The target was a phage baseplate plug family protein from Arcobacteraceae, possibly a single domain of it, and the binder was a 117-residue nanobody (VHH).

Target sequence: MIKIPIEADPNQSFPVPFENDLIYISLKYKFSGWYMDIKYGDKARNGIRLCSRVLLLKGLNLPFEIIIDDKGLELDPFSLNCFSDGLFDFNIFEREDMEDIRGYDVR

Starting nanobody: QVQLQESGGGLVQPGGSLRLSCAASGSSIRINTVGWYRQAPGKQREPVAISRLLSSPDYAEPVKGRFTISRDNAQNKVYLQMNSLKPEDTAVYYCWLERFIRGPESWGQGTQVTVSS

The predicted pose of the binder on its target:
């Protein structure tokens, strides 16, 4: 699992090395929250609203997942500074984590 | 469904120690938030120790330095080591699990801890 520090910048893009390629992430802060575009290899999804404790990349069949940790707040990311203030964590869960994530109600 | 089963409660003298154990089934504890709550007679249930993924445990102020939460992910168990026990620690202790992914939280049945001479 990789925690990505998110700055208080309403428009940011960055690569994350993963296996033999790069995860391209673009983040925007707009009126009601944070939004993500993501690309890895041939797969992409745009306009993902960042919500806490949900599978943001569900259905893409990627070897990783992104899940926002609200640290018990029971809120979705709500301000420009909420990540940089440490209220929420942006986490990339890797291949070794995926069984625990996808099987959690059946184990 | 997640099921939580506590054990290790009992009667102990002041200054003594106990180790509570919680066995989880139906879900892995590895990525989930787990912890211990307690409820003394006539009081509301209160958090005691909370272990979150990739964070230092949080402890209620009265137990800091005396209690230690730990995990065994391979056995799917959570522990509470309670040292330097005081009469005010007397309560029913509950194991608790909150899924990392949104879903219902889970509670154990509780185990009684009594600290008295």
């Amino acid at each position: 699992m990789i925690k990505i520090p998110i700055e208080a910048d309403p428009n940011q893009s960055f690569p994350v090395p993963f296996e033999n390629d790069l995860i391209y992430i673009s983040l925007k802060y707009k009126f009601s929250g944070w939004y993500m575009d993501i690309k890895y290899g041939d797969k992409a999804r745009n306009g993902i609203r960042l919500c806490s404790r949900v599978l943001l990349l569900k259905g893409l069949n990627l070897p990783f997942e992104i899940i926002i940790d609200d640290k018990g707040l029971e809120l979705d990311p709500f301000s420009l500074n909420c990540f940089s203030d440490g209220l929420f964590d942006f986490n990339i869960f890797e291949r070794e984590d995926m069984e625990d994530i996808r099987g959690y109600d059946v184990r | 469904q997640v099921q939580l089963q506590e054990s290790g409660g009992g009667l102990v003298q002041p200054g003594g120690s106990l180790r509570l154990s919680c066995a989880a089934s139906g879900s892995s504890i590895r990525i989930n938030t787990v912890g211990w709550y307690r409820q003394a007679p006539g009081k509301q249930r209160e958090p005691v120790a909370i272990s979150r993924l990739l964070s230092s445990p949080d402890y209620a102020e009265p137990v800091k330095g005396r209690f230690t939460i730990s995990r065994d992910n391979a056995q799917n168990k959570v522990y509470l080591q309670m040292n330097s026990l005081k009469p005010e620690d007397t309560a029913v202790y509950y194991c608790w699990l909150e899924r990392f992914i949104r879903g219902p939280e889970s509670w154990g049945q509780g185990t009684q801890v009594t600290v008295s001479s």

The site combined a hydrophobic patch (target M1, L55, I67, F93, I101 and Y104) with charged residues, including target R53 and K71 in loops, D69 and D89 in strands, and helical D97 and D100. Numbering is sequential along each chain rather than by an antibody scheme, and all mutations were in the binder. Every structure here was a prediction, and each binding outcome was computed from the predicted interface rather than measured.

## Round 1: E98R

Binder E98, in CDR3, formed a salt bridge with target R53 and lay near the like charge of target E74. Mutating it to arginine was predicted to weaken binding, and the variant could not be placed with confidence. The charge reversal probably turned attraction to target R53 into repulsion, outweighing any relief near E74.

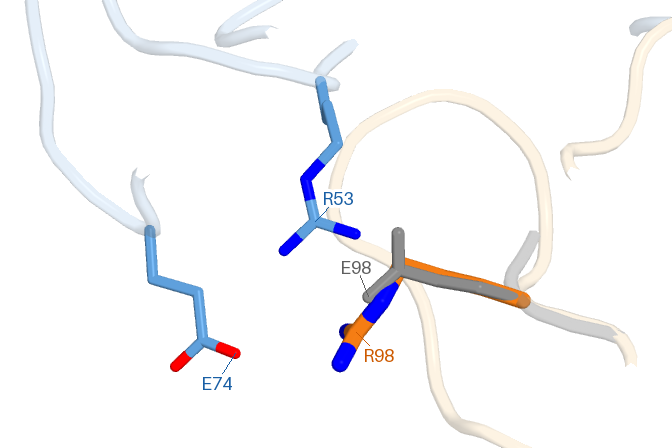
E98R laid onto the earlier design's pose near target R53 and E74, with the old side chain gray, the new one orange and target residues blue. The close-ups each come from a single predicted structure, whose polar contacts are dashed; the description keeps to bonds found in a majority of the models.

## Round 2: S27T and F100G

Binder S27, in CDR1, only grazed target Y104, while F100, in CDR3, packed against target I67, D69 and F93. With S27T and F100G together, predicted binding was reduced. No reliable pose emerged. Stripping a large hydrophobic side chain from the patch seemed the likelier cause, though this round did not separate the mutations.

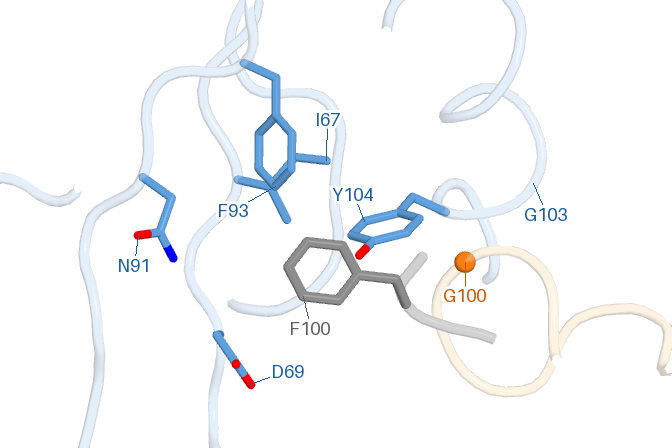
F100G with target I67, D69, F93 and neighbouring residues.

## Round 3: S27T and R30K

S27T, at the edge of target Y104, was next paired with R30K in CDR1. Binder R30 had packed against target D97 and D100 and formed salt bridges with both. Predicted binding was essentially unchanged, so the starting design remained the running best. Binder T27 still only brushed target Y104, and K30 kept the bridge to target D97. A long, positive side chain apparently sufficed here. The tolerance of S27T also pointed to F100G as the problem in round 2.

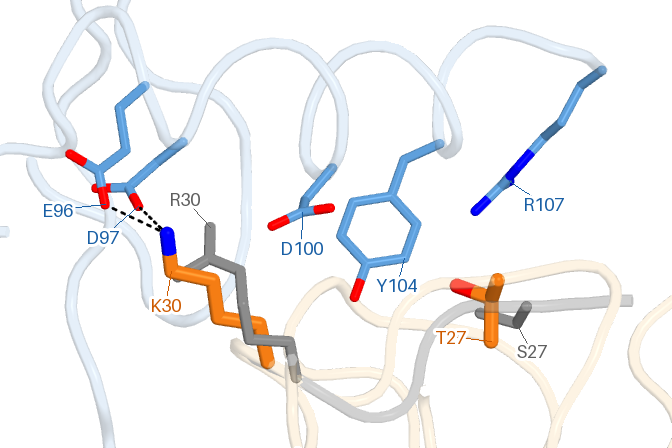
R30K and S27T with target D97, D100, Y104 and nearby residues.

## Round 4: R52M

Binder R52, in CDR2, made only glancing contact with target K71 and G72. The modelled interaction got weaker with methionine in its place, and the pose became uncertain. Such slight contacts did not explain the loss.

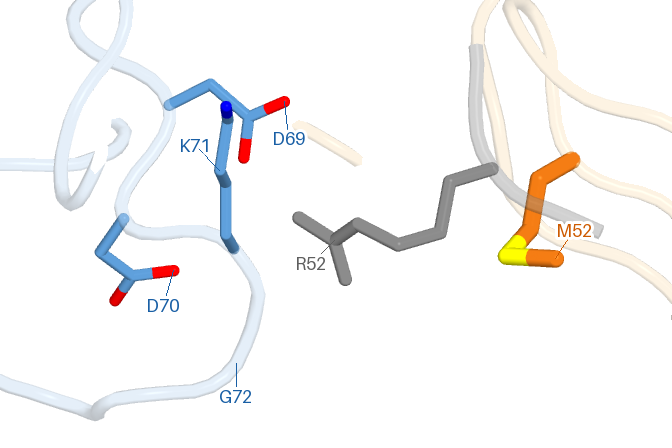
R52M beside target D69, D70, K71 and G72.

## Round 5: R30G

R30G removed the binder side chain that bridged to target D97 and D100. This was predicted to weaken binding, leaving no dependable model of the complex. Unlike lysine, glycine offered the acidic helix neither charge nor packing, and it may also have loosened CDR1.

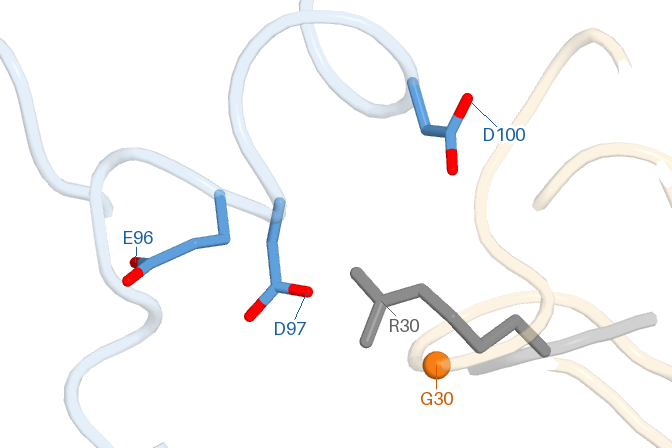
R30G near target E96, D97 and D100.

## Round 6: I31V

Binder I31, in CDR1, rested against target D100 and I101. Shortening it to valine reduced predicted binding. The variant had no convincing placement, but valine is just as apolar in character, so the likely problem was less reach toward the target helix.

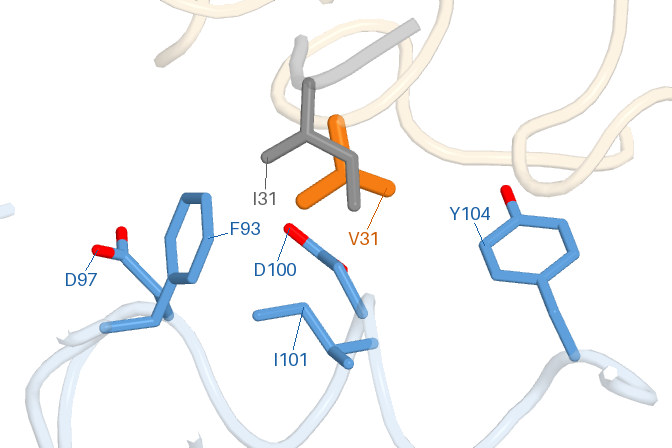
I31V among target F93, D97, D100, I101 and Y104.

## Round 7: R30S

Serine was tried in place of binder R30, the partner of target D97 and D100. The result was a weaker modelled interaction without a trustworthy pose. Serine can donate a hydrogen bond, but it is short and neutral. Taken with the glycine and lysine variants, this suggested that the position needed length and positive charge at this stage.

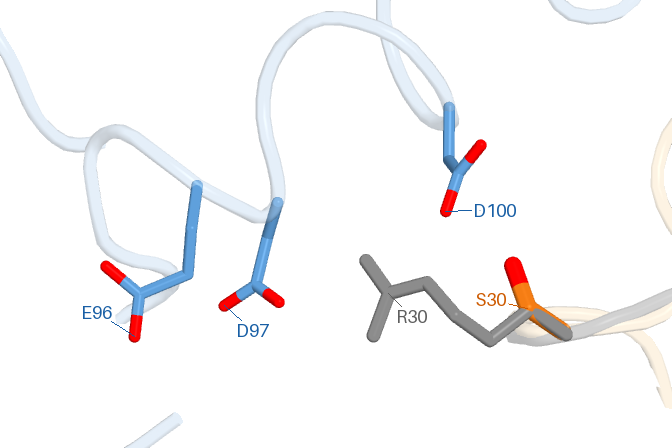
R30S laid onto the earlier design's pose, near target E96, D97 and D100.

## Round 8: F100Q

F100Q put a polar amide where the binder's ring had packed on target I67, D69 and F93. Predicted binding was reduced, and the nanobody's position was left unresolved. Glutamine retained some bulk, but burying it against isoleucine and phenylalanine would probably cost its hydrogen bonds to water with little in return.

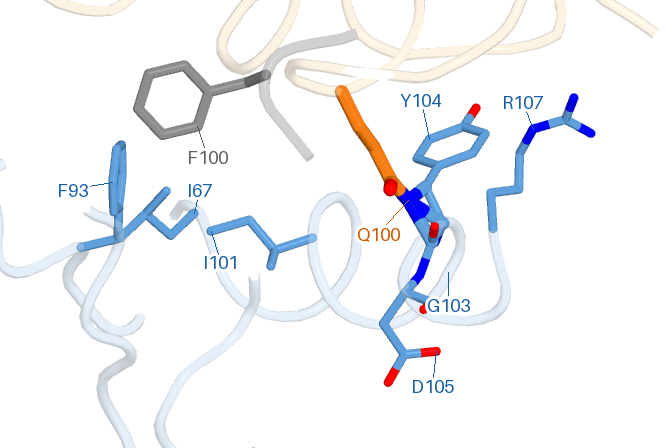
F100Q with target I67, F93, I101, Y104 and surrounding residues.

## Round 9: R99L

Binder R99, in CDR3, hydrogen-bonded through its backbone to target R53. It also packed on target Y104 and hydrogen-bonded to that residue's backbone. Leucine left predicted binding about the same and was not carried forward.

Binder L99 kept the backbone bond and the packing but lost the bond to target Y104. Binder F100 and I101 gained contacts with target R53, while binder R30 stopped packing on target D100 and E98 no longer lay near target E74. These shifts may have balanced out, and the arginine's charge appeared dispensable.

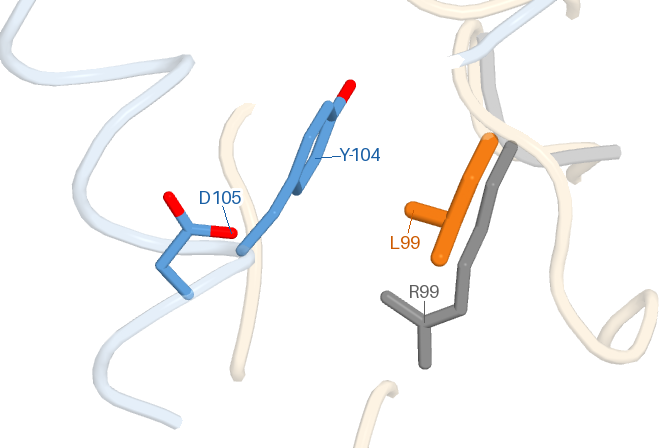
R99L beside target Y104 and D105.

## Round 10: L53R and R102T

Binder L53, in CDR2, packed on target M1 and F93. Binder R102, in CDR3, hydrogen-bonded to the backbones of target S52 and R53, packed on R53 despite their like charges, and formed a salt bridge with target D76. Together, L53R and R102T were predicted to weaken binding. No pose was well supported. Either a new charge against the hydrophobic patch or the loss of the long CDR3 side chain could have been responsible.

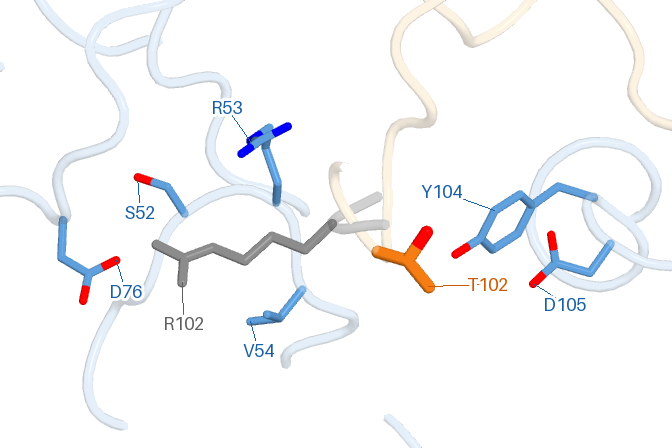
R102T laid onto the earlier design's pose, with target S52, R53, V54, D76 and nearby residues.

## Round 11: I31T

I31T placed a smaller, hydroxyl-bearing residue where the binder met target D100 and I101. The modelled interaction got weaker, and the binding geometry was uncertain. Threonine is close to valine in shape, so both results fitted a need for more apolar bulk here.

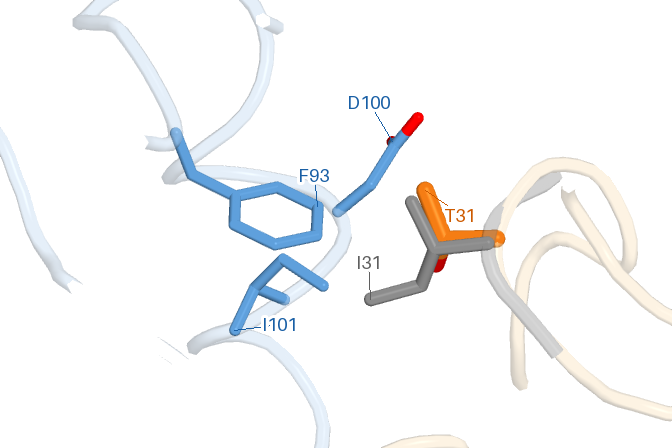
I31T near target F93, D100 and I101.

## Round 12: L54S

Binder L54, in CDR2, packed against target M1. Replacing it with serine improved predicted binding, and this variant became the running best. Binder S54 gave up the methionine contact and hydrogen-bonded to target D69 and D89. A small hydroxyl donor probably suited these acidic strand residues better than leucine, which could offer their carboxylates no partner.

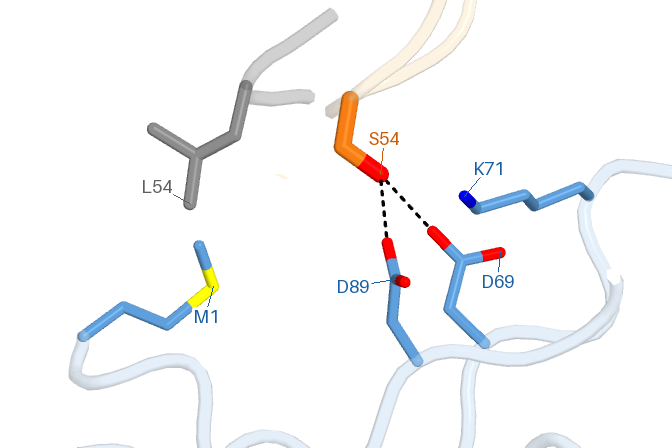
L54S with target M1, D69, K71 and D89.

## Round 13: R52P

In the running best, binder R52 packed against target K71. Proline at this position was predicted to weaken binding greatly, and no credible pose was found. Its ring restricts the backbone and may have distorted CDR2, which carried the new S54 contacts. Since methionine had also fared poorly, something particular to arginine may have mattered as well.

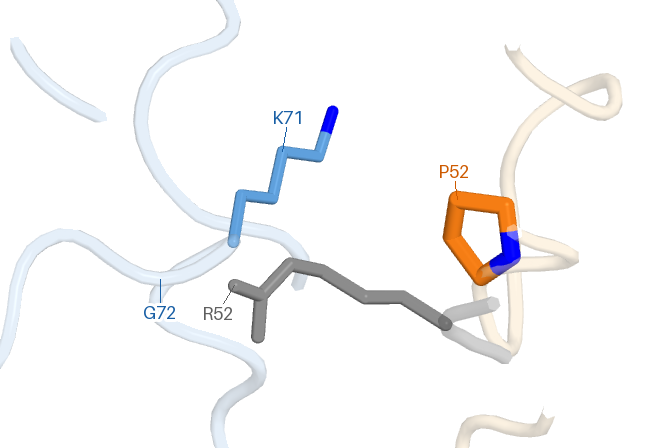
R52P beside target K71 and G72.

## Round 14: E98P

Binder E98, still bridged to target R53 and close to target E74, was mutated to proline. Predicted binding fell sharply, and the complex could not be modelled reliably. As with E98R, the acidic partner for target R53 was gone. Proline may additionally have bent CDR3 away from its neighbouring contacts.

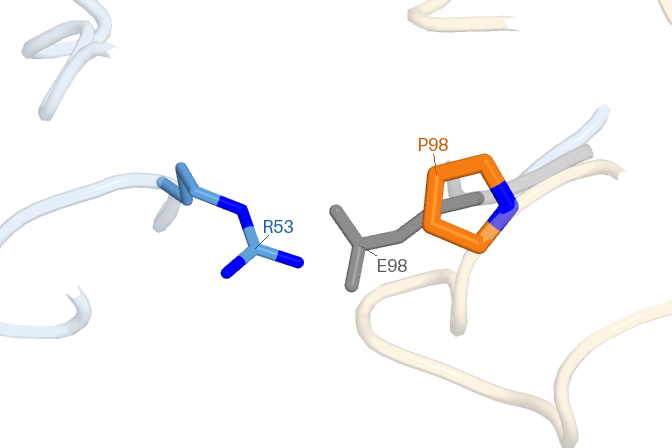
E98P laid onto the earlier design's pose, next to target R53.

## Round 15: I31Y and L53M

By now binder I31 packed on target F93, D100, I101 and Y104, and binder L53 on target M1 and F93. The combination of I31Y and L53M was predicted to strengthen binding, and both joined L54S in the running best.

Binder Y31 packed on target M1, F93, D97 and D100 and hydrogen-bonded to D97, while M53 touched only target M1. Binder N32 lost its contacts with target Y104, and S54 its bond to target D89. A broad ring with a polar tip plausibly suited this boundary between hydrophobic and acidic surfaces, but neither mutation was tested alone, so the gain belonged to the pair.

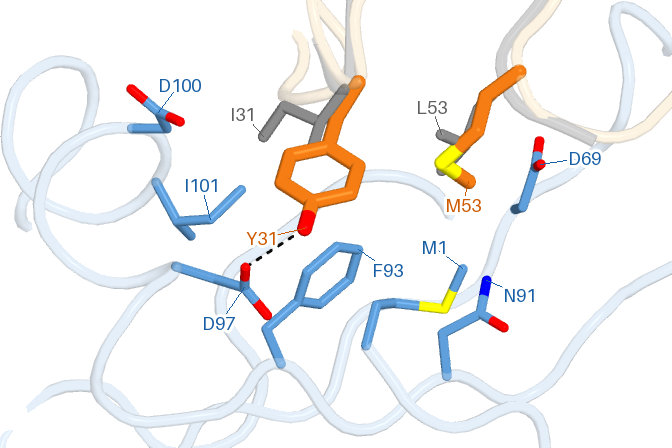
I31Y and L53M with target M1, F93, D97, D100 and surrounding residues.

## Round 16: F100V

Binder F100 packed on target I67, D69 and F93, and its backbone now hydrogen-bonded to target R53. With valine here the modelled interaction got stronger, and F100V was carried forward.

Binder V100 packed on target I67 and I101, without the backbone bond. Binder I101 gained packing on target R53, and binder R102 no longer had a close like-charge encounter with it. Alongside the glycine and glutamine results, this suggested a need for hydrophobicity rather than an aromatic ring. The smaller residue may have let CDR3 settle better now that binder Y31 covered target F93.

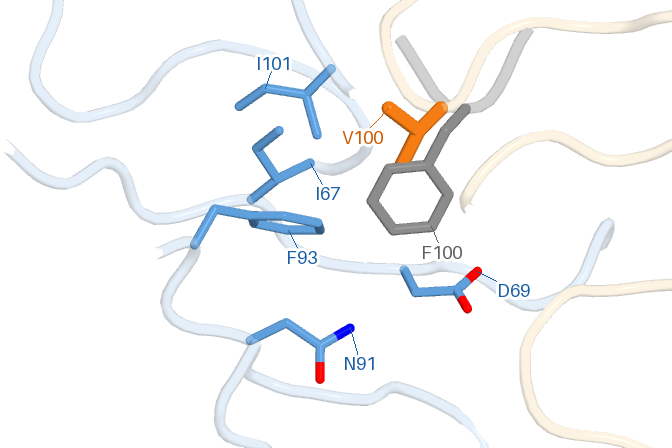
F100V among target I67, D69, N91, F93 and I101.

## Round 17: R102S

Binder R102 packed on target R53, and their backbones were hydrogen-bonded. The mutation to serine reduced predicted binding. Binder S102 kept that bond and added another to the backbone of target R53, but lost the packing. The long side chain's contact was apparently worth more than the extra bond, which was consistent with R102T contributing to the loss in round 10.

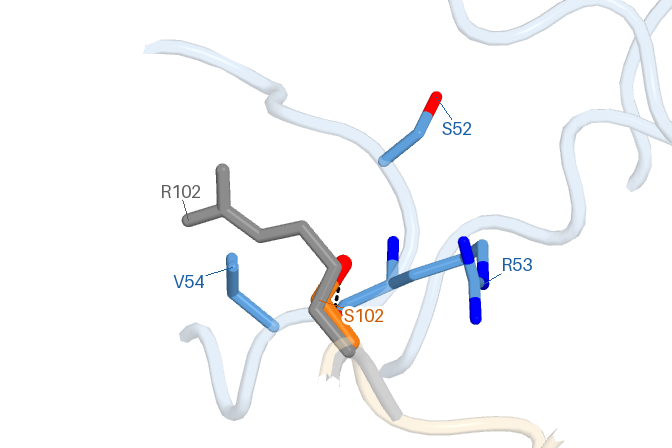
R102S beside target S52, R53 and V54.

## Round 18: Y31K and I101R

Binder Y31 lay across target M1, F93, D97 and D100, hydrogen-bonding to D97, and binder I101, in CDR3, packed on target R53, L55 and I67. Introducing Y31K and I101R together made the modelled interaction far weaker. The variant lacked a dependable pose. Both mutations put positive charge against hydrophobic surface, and the new arginine might also have repelled target R53, but their effects could not be separated here.

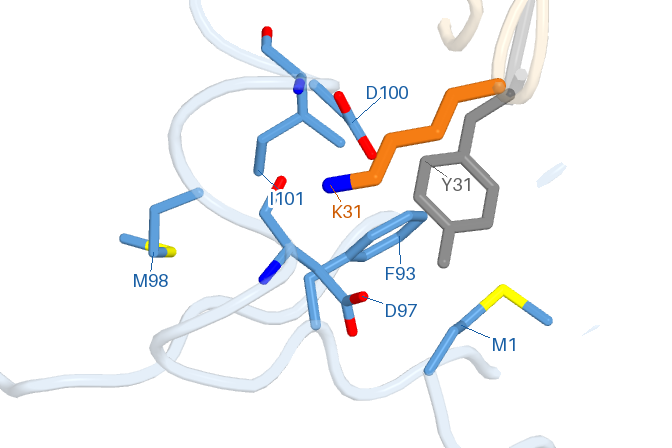
Y31K laid onto the earlier design's pose, with target M1, F93, D97, D100 and nearby residues.

## Round 19: Y31K

Y31K was then tried alone, replacing the binder ring that covered target M1, F93, D97 and D100. Predicted binding was greatly reduced. Binder K31 still packed on target F93, D97 and D100 and formed a salt bridge with D97, but no longer reached M1. Binder V100 picked up target F93, while S28 lost its packing on target D100. A salt bridge seemingly could not replace the ring's broad surface. This mutation was enough to account for round 18, leaving the effect of I101R unknown.

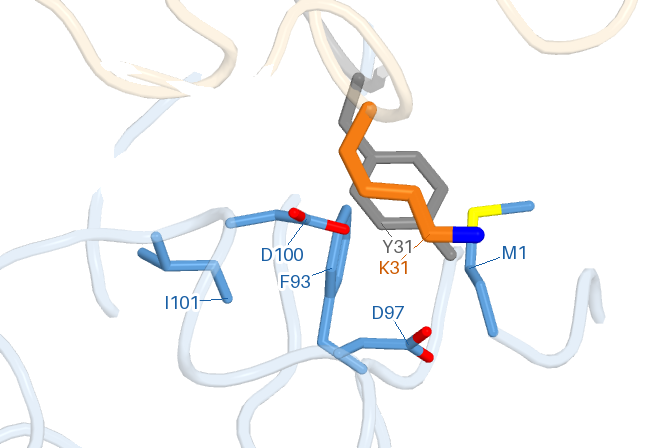
Y31K with target M1, F93, D97, D100 and I101.

## The final design and the site

The best design came from round 16 and carried I31Y, L53M, L54S and F100V. Its predicted binding was far stronger than that of the start, although the modelled interface was only moderately confident.

Final nanobody: QVQLQESGGGLVQPGGSLRLSCAASGSSIRYNTVGWYRQAPGKQREPVAISRMSSSPDYAEPVKGRFTISRDNAQNKVYLQMNSLKPEDTAVYYCWLERVIRGPESWGQGTQVTVSS

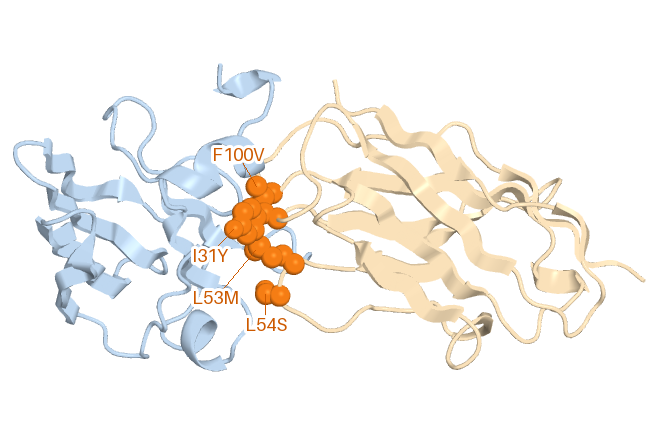
The whole final complex, with the target pale blue, the binder pale orange and side chains that differ from the start shown as orange spheres.

The predictions favored hydrophobic coverage of the patch, with polar partners at its edges. Binder position 31 did best with a large, mostly apolar side chain: tyrosine spanned target M1 and F93 and bonded to D97, accompanied by binder M53 on target M1. Position 100 favored a compact hydrophobic residue against target I67 and I101, while binder I101 covered target L55 and I67. Position 54 favored a small hydrogen-bond donor, with serine bonding to target D89 in the final model.

Target R53 appeared to anchor CDR3, through an acidic residue at binder 98, backbone bonds from 99 and 102, and packing from 101 and the long side chain at 102. Arginine was preferred at binder 52, for unclear reasons. Position 30 favored arginine or lysine early on, although in the final model it was binder S28 and Y31 that met the acidic helix.

The predictions argued against proline at binder 52 or 98, charge reversal at 98, short side chains at 30, 31 or 102, lysine at 31, and glycine or glutamine at 100. At positions 31 and 102, they did not favor a new polar bond bought at the cost of packing.